# Reading an antibody interface on a VHS domain, swap by swap

The target comes from a VHS domain-containing protein of Euteleosteomorpha: SNTGKSHFLTALEYATSSSLQSEDWALNMDICDIINETEEGPRDSYKAIKKRIVGNKNFREVMLALTVSVTFTSLIHHTFSFSS

The binder began as this antibody Fv: VH: DVQLQESGPSLVKPSQTLSLTCSVTGDPDTLSLYSWIRKFPGNRLEYMGYVMFTGNTKYNPSLKSRISITRDTSKNQYYLDLNSVTTEDTATYYCANTARYYWGQGTLVTVSA VL: DIVLTQSPATLSVTPGNSVSLSCRASQSIEVVLHWYQQKSHESPRLLIKFVSFPQSGIPSRFSGSGSGTDFTLSINSVETEDFGMYFCQQVPSSNRTFGGGTKLEIK

Here is the predicted structure of the unmutated complex.
């Protein structure tokens, strides 16, 4: 694993990596649960997802990241609502 | 609180279909996934598969030819059908919510002539 | 398919002592590994997601570490309520394989 990076962020990078053949909704739900349990989770996951999307020519990674984003929006919108 | 309860027969004969129901109360999340897991004598656990809120499923490849997981969202119920059972399918069967990992109490099903 | 090998199969411990339970994957699974506890007459209980994230309500004496192929569940100062089976599970595949389990029992 990467030095200084939390295991949940490594799992999120795995879930949005082109090495993953297709979206894994169960994995995404597991990650989303962790995001909801930490104060930094929403911010850190947003940054990681944005990084996978913005300027990325790898279509599979972008689509995987969008799938994770839909999962987060649907399950953790209460958390983001309170923070804005 | 979310509560899950498995129900169905405790005894099934070989070659028949094992059919179980998971009844769910208190789960407000429309994006949930529900899984079936079984525990064999000797404490080995096997993940069987899940059904998504969309109705789509994903199954353990070792069971793919015999398993069906379905749902009735109006009743908040999730179903397991396992065809052509043998004594090796004797196990305690659990349903579980994927996102928050609420588990039912499990139901023992014995396959015996 | 990925095989998870847990060791030891049985671990006897006097309450108050600390233990480590091993889970080894036949291939790298990075950090996508969960830990479960199952006490007698109970359903499995998720302890830790993704190697190191304890679930709500899990005592702080439980912790996880590792990456790649070699993973450890540590229990600092075992209590009598901790005896039972412990399972690891790899998460990214459709068969979401469990290890064979470690039985933690009183010495």
């Amino acid at each position: 694993s990467n030095t200084g990076k939390s295991h949940f962020l490594t799992a999120l990078e795995y879930a949005t990596s082109s090495s993953l053949q297709s979206e894994d909704w169960a994995l995404n739900m597991d990650i989303c649960d962790i995001i909801n349990e930490t104060e930094e989770g929403p911010r850190d996951s947003y940054k990681a997802i944005k990084k996978r999307i913005v300027g990325n020519k790898n279509f599979r990674e972008v689509m995987l990241a969008l799938t994770v984003s839909v999962t987060f929006t649907s399950l953790i919108h209460h958390t983001f609502s309170f923070s804005s | 609180d979310v509560q899950l309860q498995e129900s169905g027969p405790s005894l099934v004969k070989p070659s028949q279909t094992l059919s179980l129901t998971c009844s769910v109360t208190g789960d407000p999340d429309t994006l949930s996934l529900y899984s079936w897991i079984r525990k064999f004598p000797g404490n080995r656990l096997e993940y069987m598969g899940y059904v998504m809120f969309t109705g789509n499923t994903k199954y353990n490849p070792s069971l793919k030819s015999r398993i069906s997981i379905t749902r009735d969202t109006s009743k908040n119920q999730y179903y397991l059908d396992l065809n052509s059972v043998t004594t090796e399918d004797t196990a305690t069967y659990y349903c579980a919510n994927t996102a928050r990992y609420y588990w039912g109490q499990g139901t023992l099903v014995t396959v015996s002539a | 398919d990925i095989v998870l090998t847990q060791s030891p199969a049985t671990l006897s411990v006097t309450p108050g002592n600390s233990v480590s339970l091993s889970c080894r994957a036949s291939q790298s699974i990075e950090v996508v590994l969960h830990w479960y506890q199952q006490k007698s007459h109970e359903s499995p209980r998720l302890l830790i997601k993704f190697v190191s994230f304890p679930q709500s309500g899990i005592p702080s004496r439980f912790s996880g570490s590792g990456s790649g192929t070699d993973f450890t569940l540590s229990i600092n100062s075992v209590e009598t309520e901790d005896f039972g089976m412990y399972f690891c599970q790899q998460v990214p595949s459709s068969n979401r394989t469990f290890g064979g389990g470690t039985k933690l029992e009183i010495k």

The site is mostly helical. It includes target H7, A11 and Y14 on one stretch, a loop around S22, and a run from W25 to I34 that mixes hydrophobic side chains with the acidic D30 and D33. Target S74 lies at the edge. Numbering is sequential along each chain, VH and VL included.

All structures and effects on binding here were computed, and none was measured. Each mutant was compared with the parent sequence, meaning the best design up to that point.

## CDR-H1 and CDR-H3

The first mutant, VH L33I in CDR-H1, ranked level with the parent sequence. Isoleucine packed against target W25, A26 and M29 just as leucine had. Nearby, VH F53 reached W25 and VH L31 let go of target L75, among other shifts. The patch apparently accepted either shape of aliphatic side chain, and the swap was not kept.

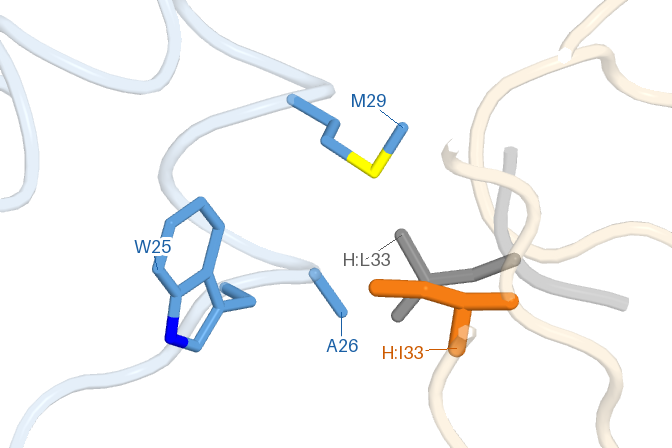
VH L33I beside target W25, A26 and M29, with the old side chain in gray, the new one in orange and target residues in blue. Each close-up shows one of several predicted models, with close polar atoms joined by dashes; the description keeps to bonds found in a majority of the models.

VH L31D/VL Q55M made no appreciable predicted difference. VH L31 had rested on target S74 and L75, whereas aspartate only grazed L75. In CDR-L2, VL Q55 had brushed target D33 and E37, and methionine found no lasting partner. These peripheral contacts may have been worth little, though the paired effects could not be separated.

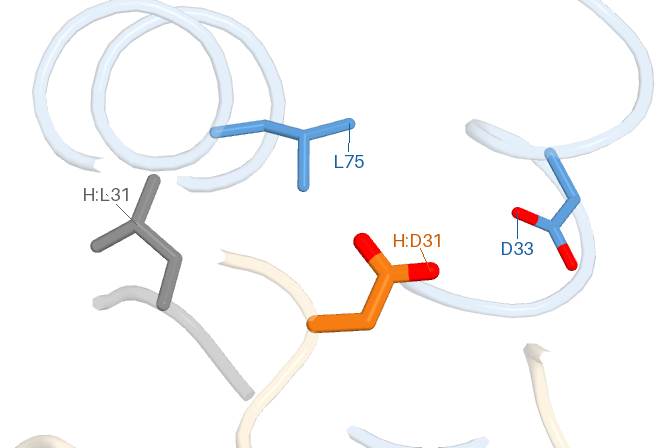
VH L31D with target D33 and L75, the old binder overlaid on the new pose.

VH T98E, in CDR-H3, was expected to hurt. Threonine had sat just within reach of target A26 and D30, and the mutant could not be placed reliably. A longer, negative side chain so close to D30 plausibly brought repulsion or crowding.

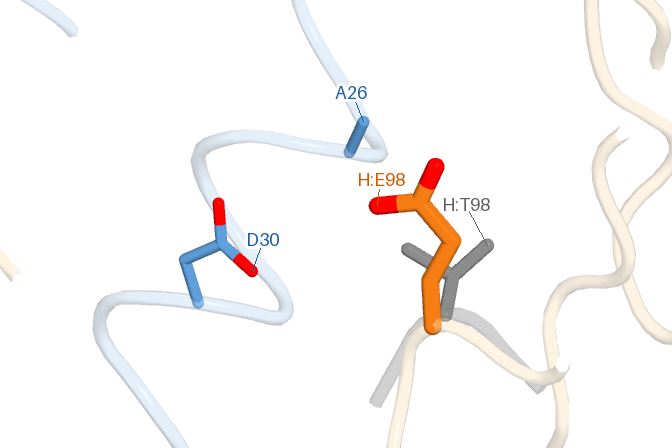
VH T98E near target A26 and D30.

## CDR-L2 and the surroundings of target D30

With VL F50M, the predicted ranking held steady. This CDR-L2 phenylalanine had spread across target A11, L27, D30, I31 and I34. Methionine kept D30, I31 and I34 but gave up A11 and L27, while new contacts appeared elsewhere, including a salt bridge from VH R100 to target D33. A flexible nonpolar side chain seemed an adequate substitute, but F50 stayed.

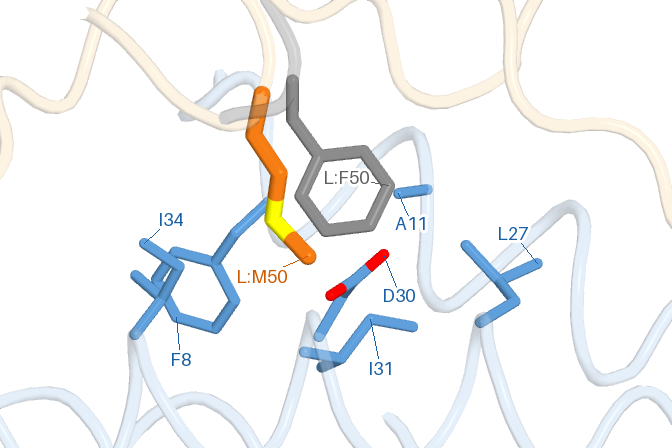
VL F50M among target F8, A11, L27, D30, I31 and I34.

VL F50Y produced a large predicted loss. Tyrosine adds only a hydroxyl to the ring, yet the model no longer settled on a trustworthy pose. Since methionine was tolerated, the likely problem was a rigid, polar extension pushed into the largely hydrophobic surface around target A11, L27 and I31.

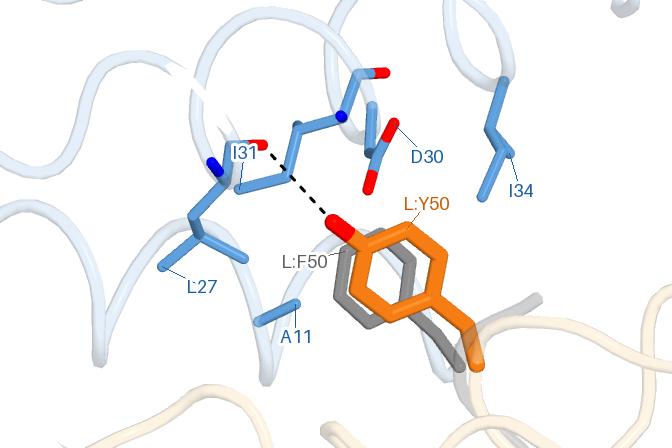
VL F50Y with target A11, L27, D30, I31 and I34.

VH Y101F scored below the parent sequence. This CDR-H3 tyrosine had packed against target D30 and hydrogen-bonded to it. Phenylalanine has no hydroxyl to offer a carboxylate, which may explain the drop, although the mutant's pose was too uncertain to confirm it.

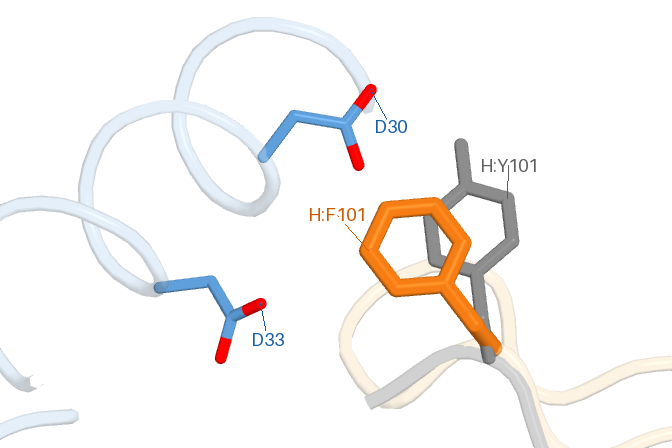
VH Y101F near target D30 and D33.

Back in CDR-L2, VL S52T was predicted to be neutral. Serine had both touched target H7 and hydrogen-bonded to it, and threonine retained only the packing. VL K49 also slipped off target I34. The hydrogen bond therefore looked dispensable, but with nothing gained, serine remained.

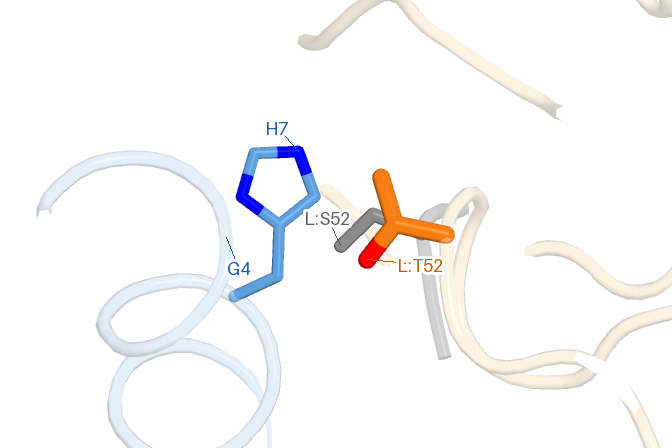
VL S52T beside target G4 and H7.

## Packing positions on both chains

The CDR-H1 pair VH L31K/L33F ranked neither better nor worse. Lysine traded target S74 and L75 for H78. Phenylalanine held on to target M29 but lost W25 and A26, and VL R96 picked up A26. The loop seemed able to rearrange its contacts at little net cost, and both leucines stayed for now.

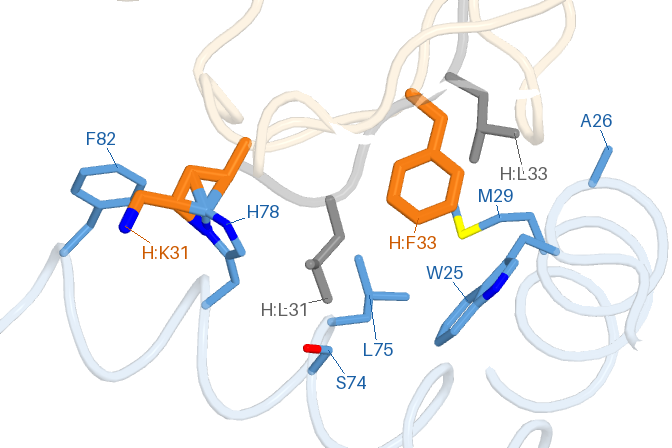
VH L31K/L33F with target W25, A26, M29, S74, L75, H78 and F82.

VL F50D was predicted to destabilize the complex severely. No dependable pose emerged. Aspartate would remove the broad nonpolar face that had covered target L27, I31 and I34, and would put a negative charge beside target D30. Taken with the methionine and tyrosine mutants, this suggested that the position needed hydrophobic bulk without a polar tip.

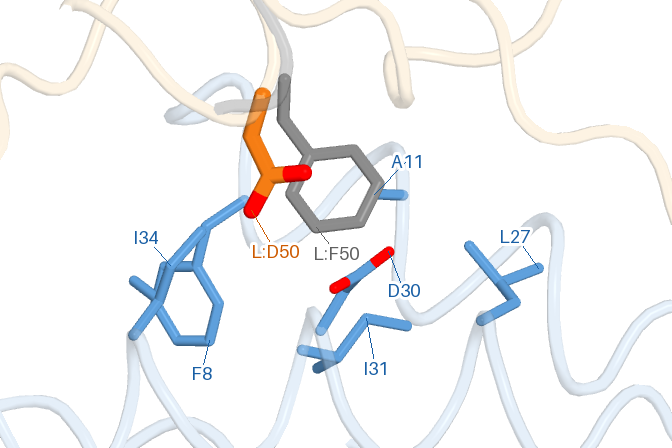
VL F50D overlaid on the earlier design's pose, with target F8, A11, L27, D30, I31 and I34.

In CDR-H2, VH Y50R ranked far worse. Tyrosine had lain against target A26, and the arginine mutant's placement was left unresolved. A flat ring probably suited that small nonpolar surface better than a flexible, charged chain did. Acidic residues nearby were evidently no guarantee that a positive charge would help.

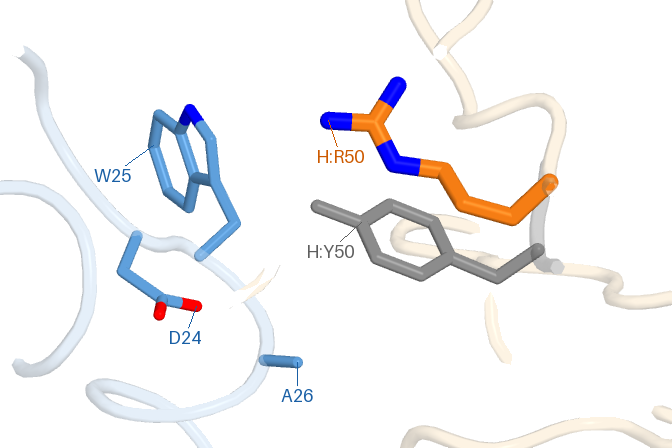
VH Y50R near target D24, W25 and A26.

VH L31V left the computed standing essentially unchanged. The shorter valine still packed against target S74 and L75, and VL V32 gained a contact with target A11. Leucine's extra carbon appeared to matter little, and the parent sequence was still the starting design.

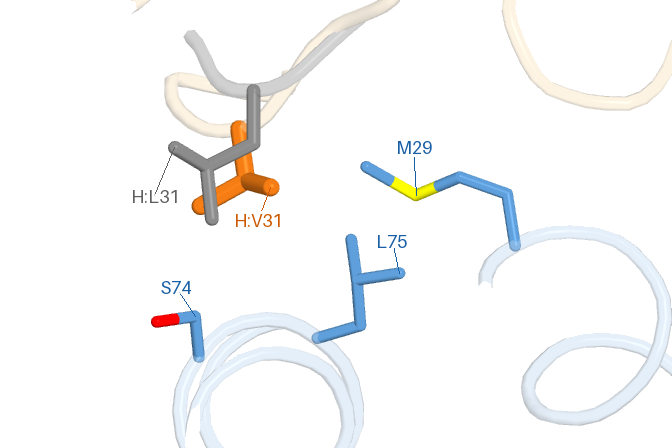
VH L31V with target M29, S74 and L75.

## The flanks at target W25, S74 and Y14

VH T54L/VL V32L brought a predicted gain. In CDR-H2, threonine had made no persistent contact, while leucine reached the indole of target W25. In CDR-L1, valine had touched only target Y14, while leucine also covered A11, which VL V31 released. Both swaps extended nonpolar packing, but neither was tested alone, so the credit could not be divided. Both entered the parent sequence.

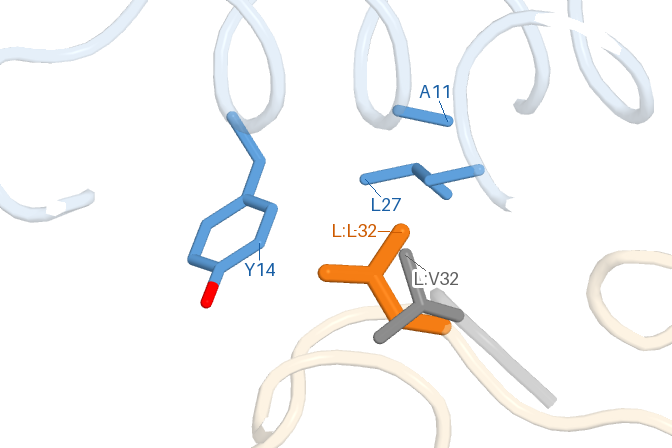
VL V32L, one swap of the pair, with target A11, Y14 and L27.

On that new background, VH L31R scored above the parent sequence. Leucine had by then been packing only against target S74, and arginine did the same, so the contacts did not explain the result. Lysine had shown no benefit here, but it came with another swap and on an earlier parent. R31 was carried forward.

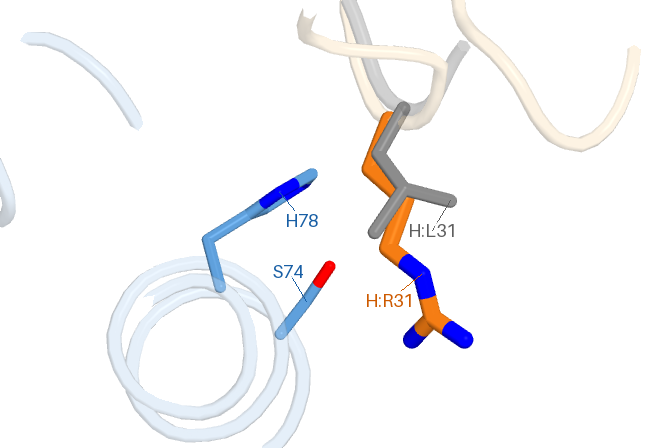
VH L31R near target S74 and H78.

VL P92H, in CDR-L3, was expected to help. Proline had packed against target Y14 and formed a backbone hydrogen bond to it. Histidine preserved both and added a side-chain hydrogen bond, something proline cannot make. That addition plausibly outweighed the lost hydrogen bond from VH N56 to target E23 and the lost packing of VL E30 on target T10. H92 joined the parent sequence.

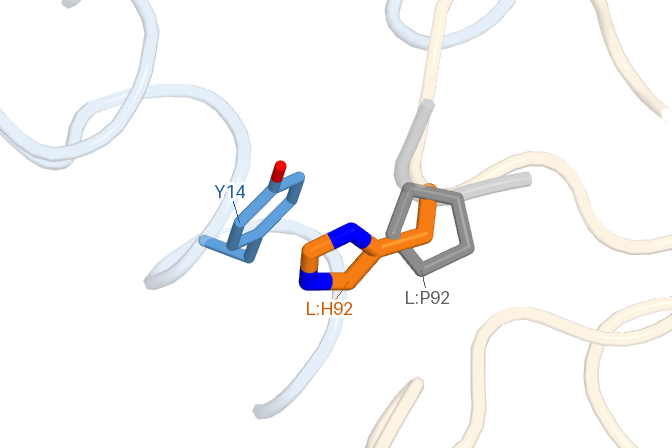
VL P92H beside target Y14.

VH M52N, in CDR-H2, scored on a par with the parent sequence. Asparagine packed against target W25 as methionine had, despite being shorter and polar. This contact did not seem to demand a hydrophobic residue, and M52 was left in place.

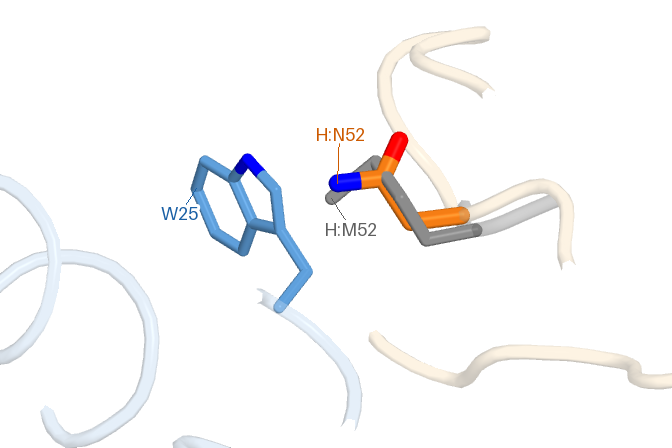
VH M52N beside target W25.

Next door, VH F53Y gave neither a predicted gain nor a loss. Phenylalanine had only skimmed target M29, and tyrosine packed against it more firmly, but the backbone hydrogen bond from VL F50 to target H7 disappeared. The changes may have offset each other, and the swap was not adopted.

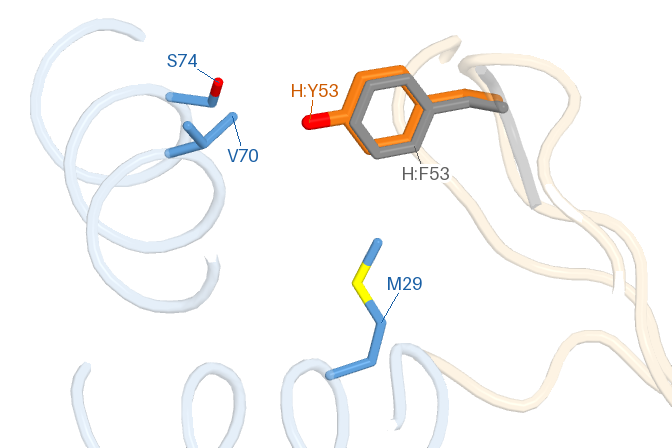
VH F53Y with target M29, V70 and S74.

VL L32D was expected to hurt badly. Leucine had bridged target A11 and Y14, and with aspartate the model found no convincing arrangement. Valine and leucine had both been accommodated here, so the cost probably came from stripping water off a carboxylate against a nonpolar surface.

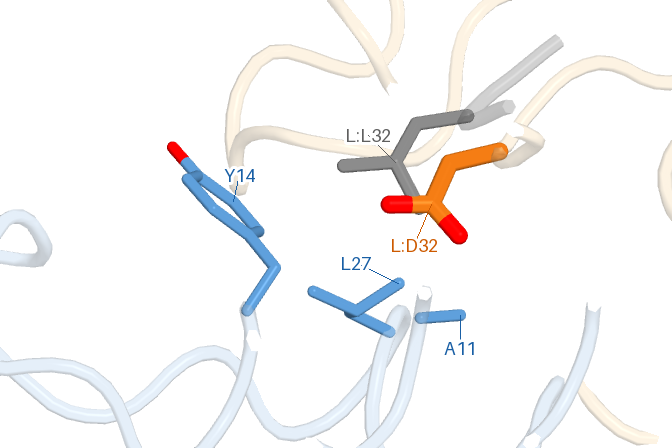
VL L32D overlaid on the earlier design's pose, with target A11, Y14 and L27.

## The whole interface

The best design carried VH L31R/T54L and VL V32L/P92H. It ranked far better than the start, and its interface was modelled with confidence.

Its sequence was: VH: DVQLQESGPSLVKPSQTLSLTCSVTGDPDTRSLYSWIRKFPGNRLEYMGYVMFLGNTKYNPSLKSRISITRDTSKNQYYLDLNSVTTEDTATYYCANTARYYWGQGTLVTVSA VL: DIVLTQSPATLSVTPGNSVSLSCRASQSIEVLLHWYQQKSHESPRLLIKFVSFPQSGIPSRFSGSGSGTDFTLSINSVETEDFGMYFCQQVHSSNRTFGGGTKLEIK

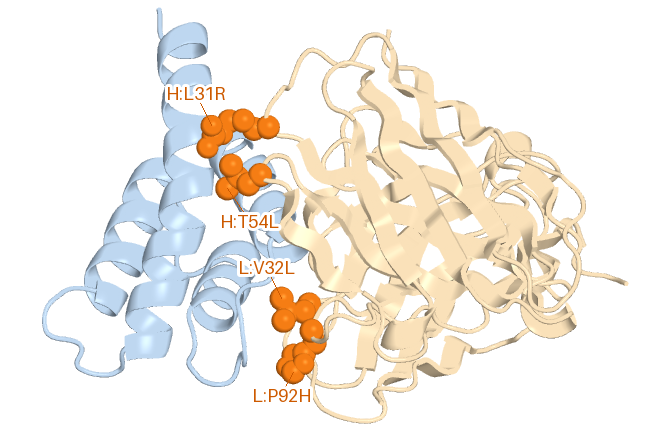
The final complex, with the target in pale blue, the binder in pale orange and side chains that differ from the start as orange spheres.

The predictions favor a binder that pairs hydrophobic packing with polar partners for target D30. In the final model, VL K49 and R96 formed salt bridges to D30, K49 also engaged target D33, and VL H34 supplied a hydrogen bond. Tyrosine was preferred over phenylalanine at VH 101, although its bond to D30 was not among the final contacts.

For packing, the predictions favor phenylalanine or methionine at VL 50, over target I31 and I34, and an aliphatic residue at VL 32, against target A11 and Y14. Histidine at VL 92 suited Y14 by combining packing with hydrogen bonding. Around target W25 and A26, the favored set was tyrosine at VH 50, leucine or isoleucine at VH 33, and leucine at VH 54, the last supported only jointly with VL L32. VH 31, 52 and 53 and VL 52 were more forgiving, with an unexplained preference for arginine at VH 31.

The predictions argue against acidic side chains at VL 32, VL 50 and VH 98, against tyrosine at VL 50, and against arginine at VH 50.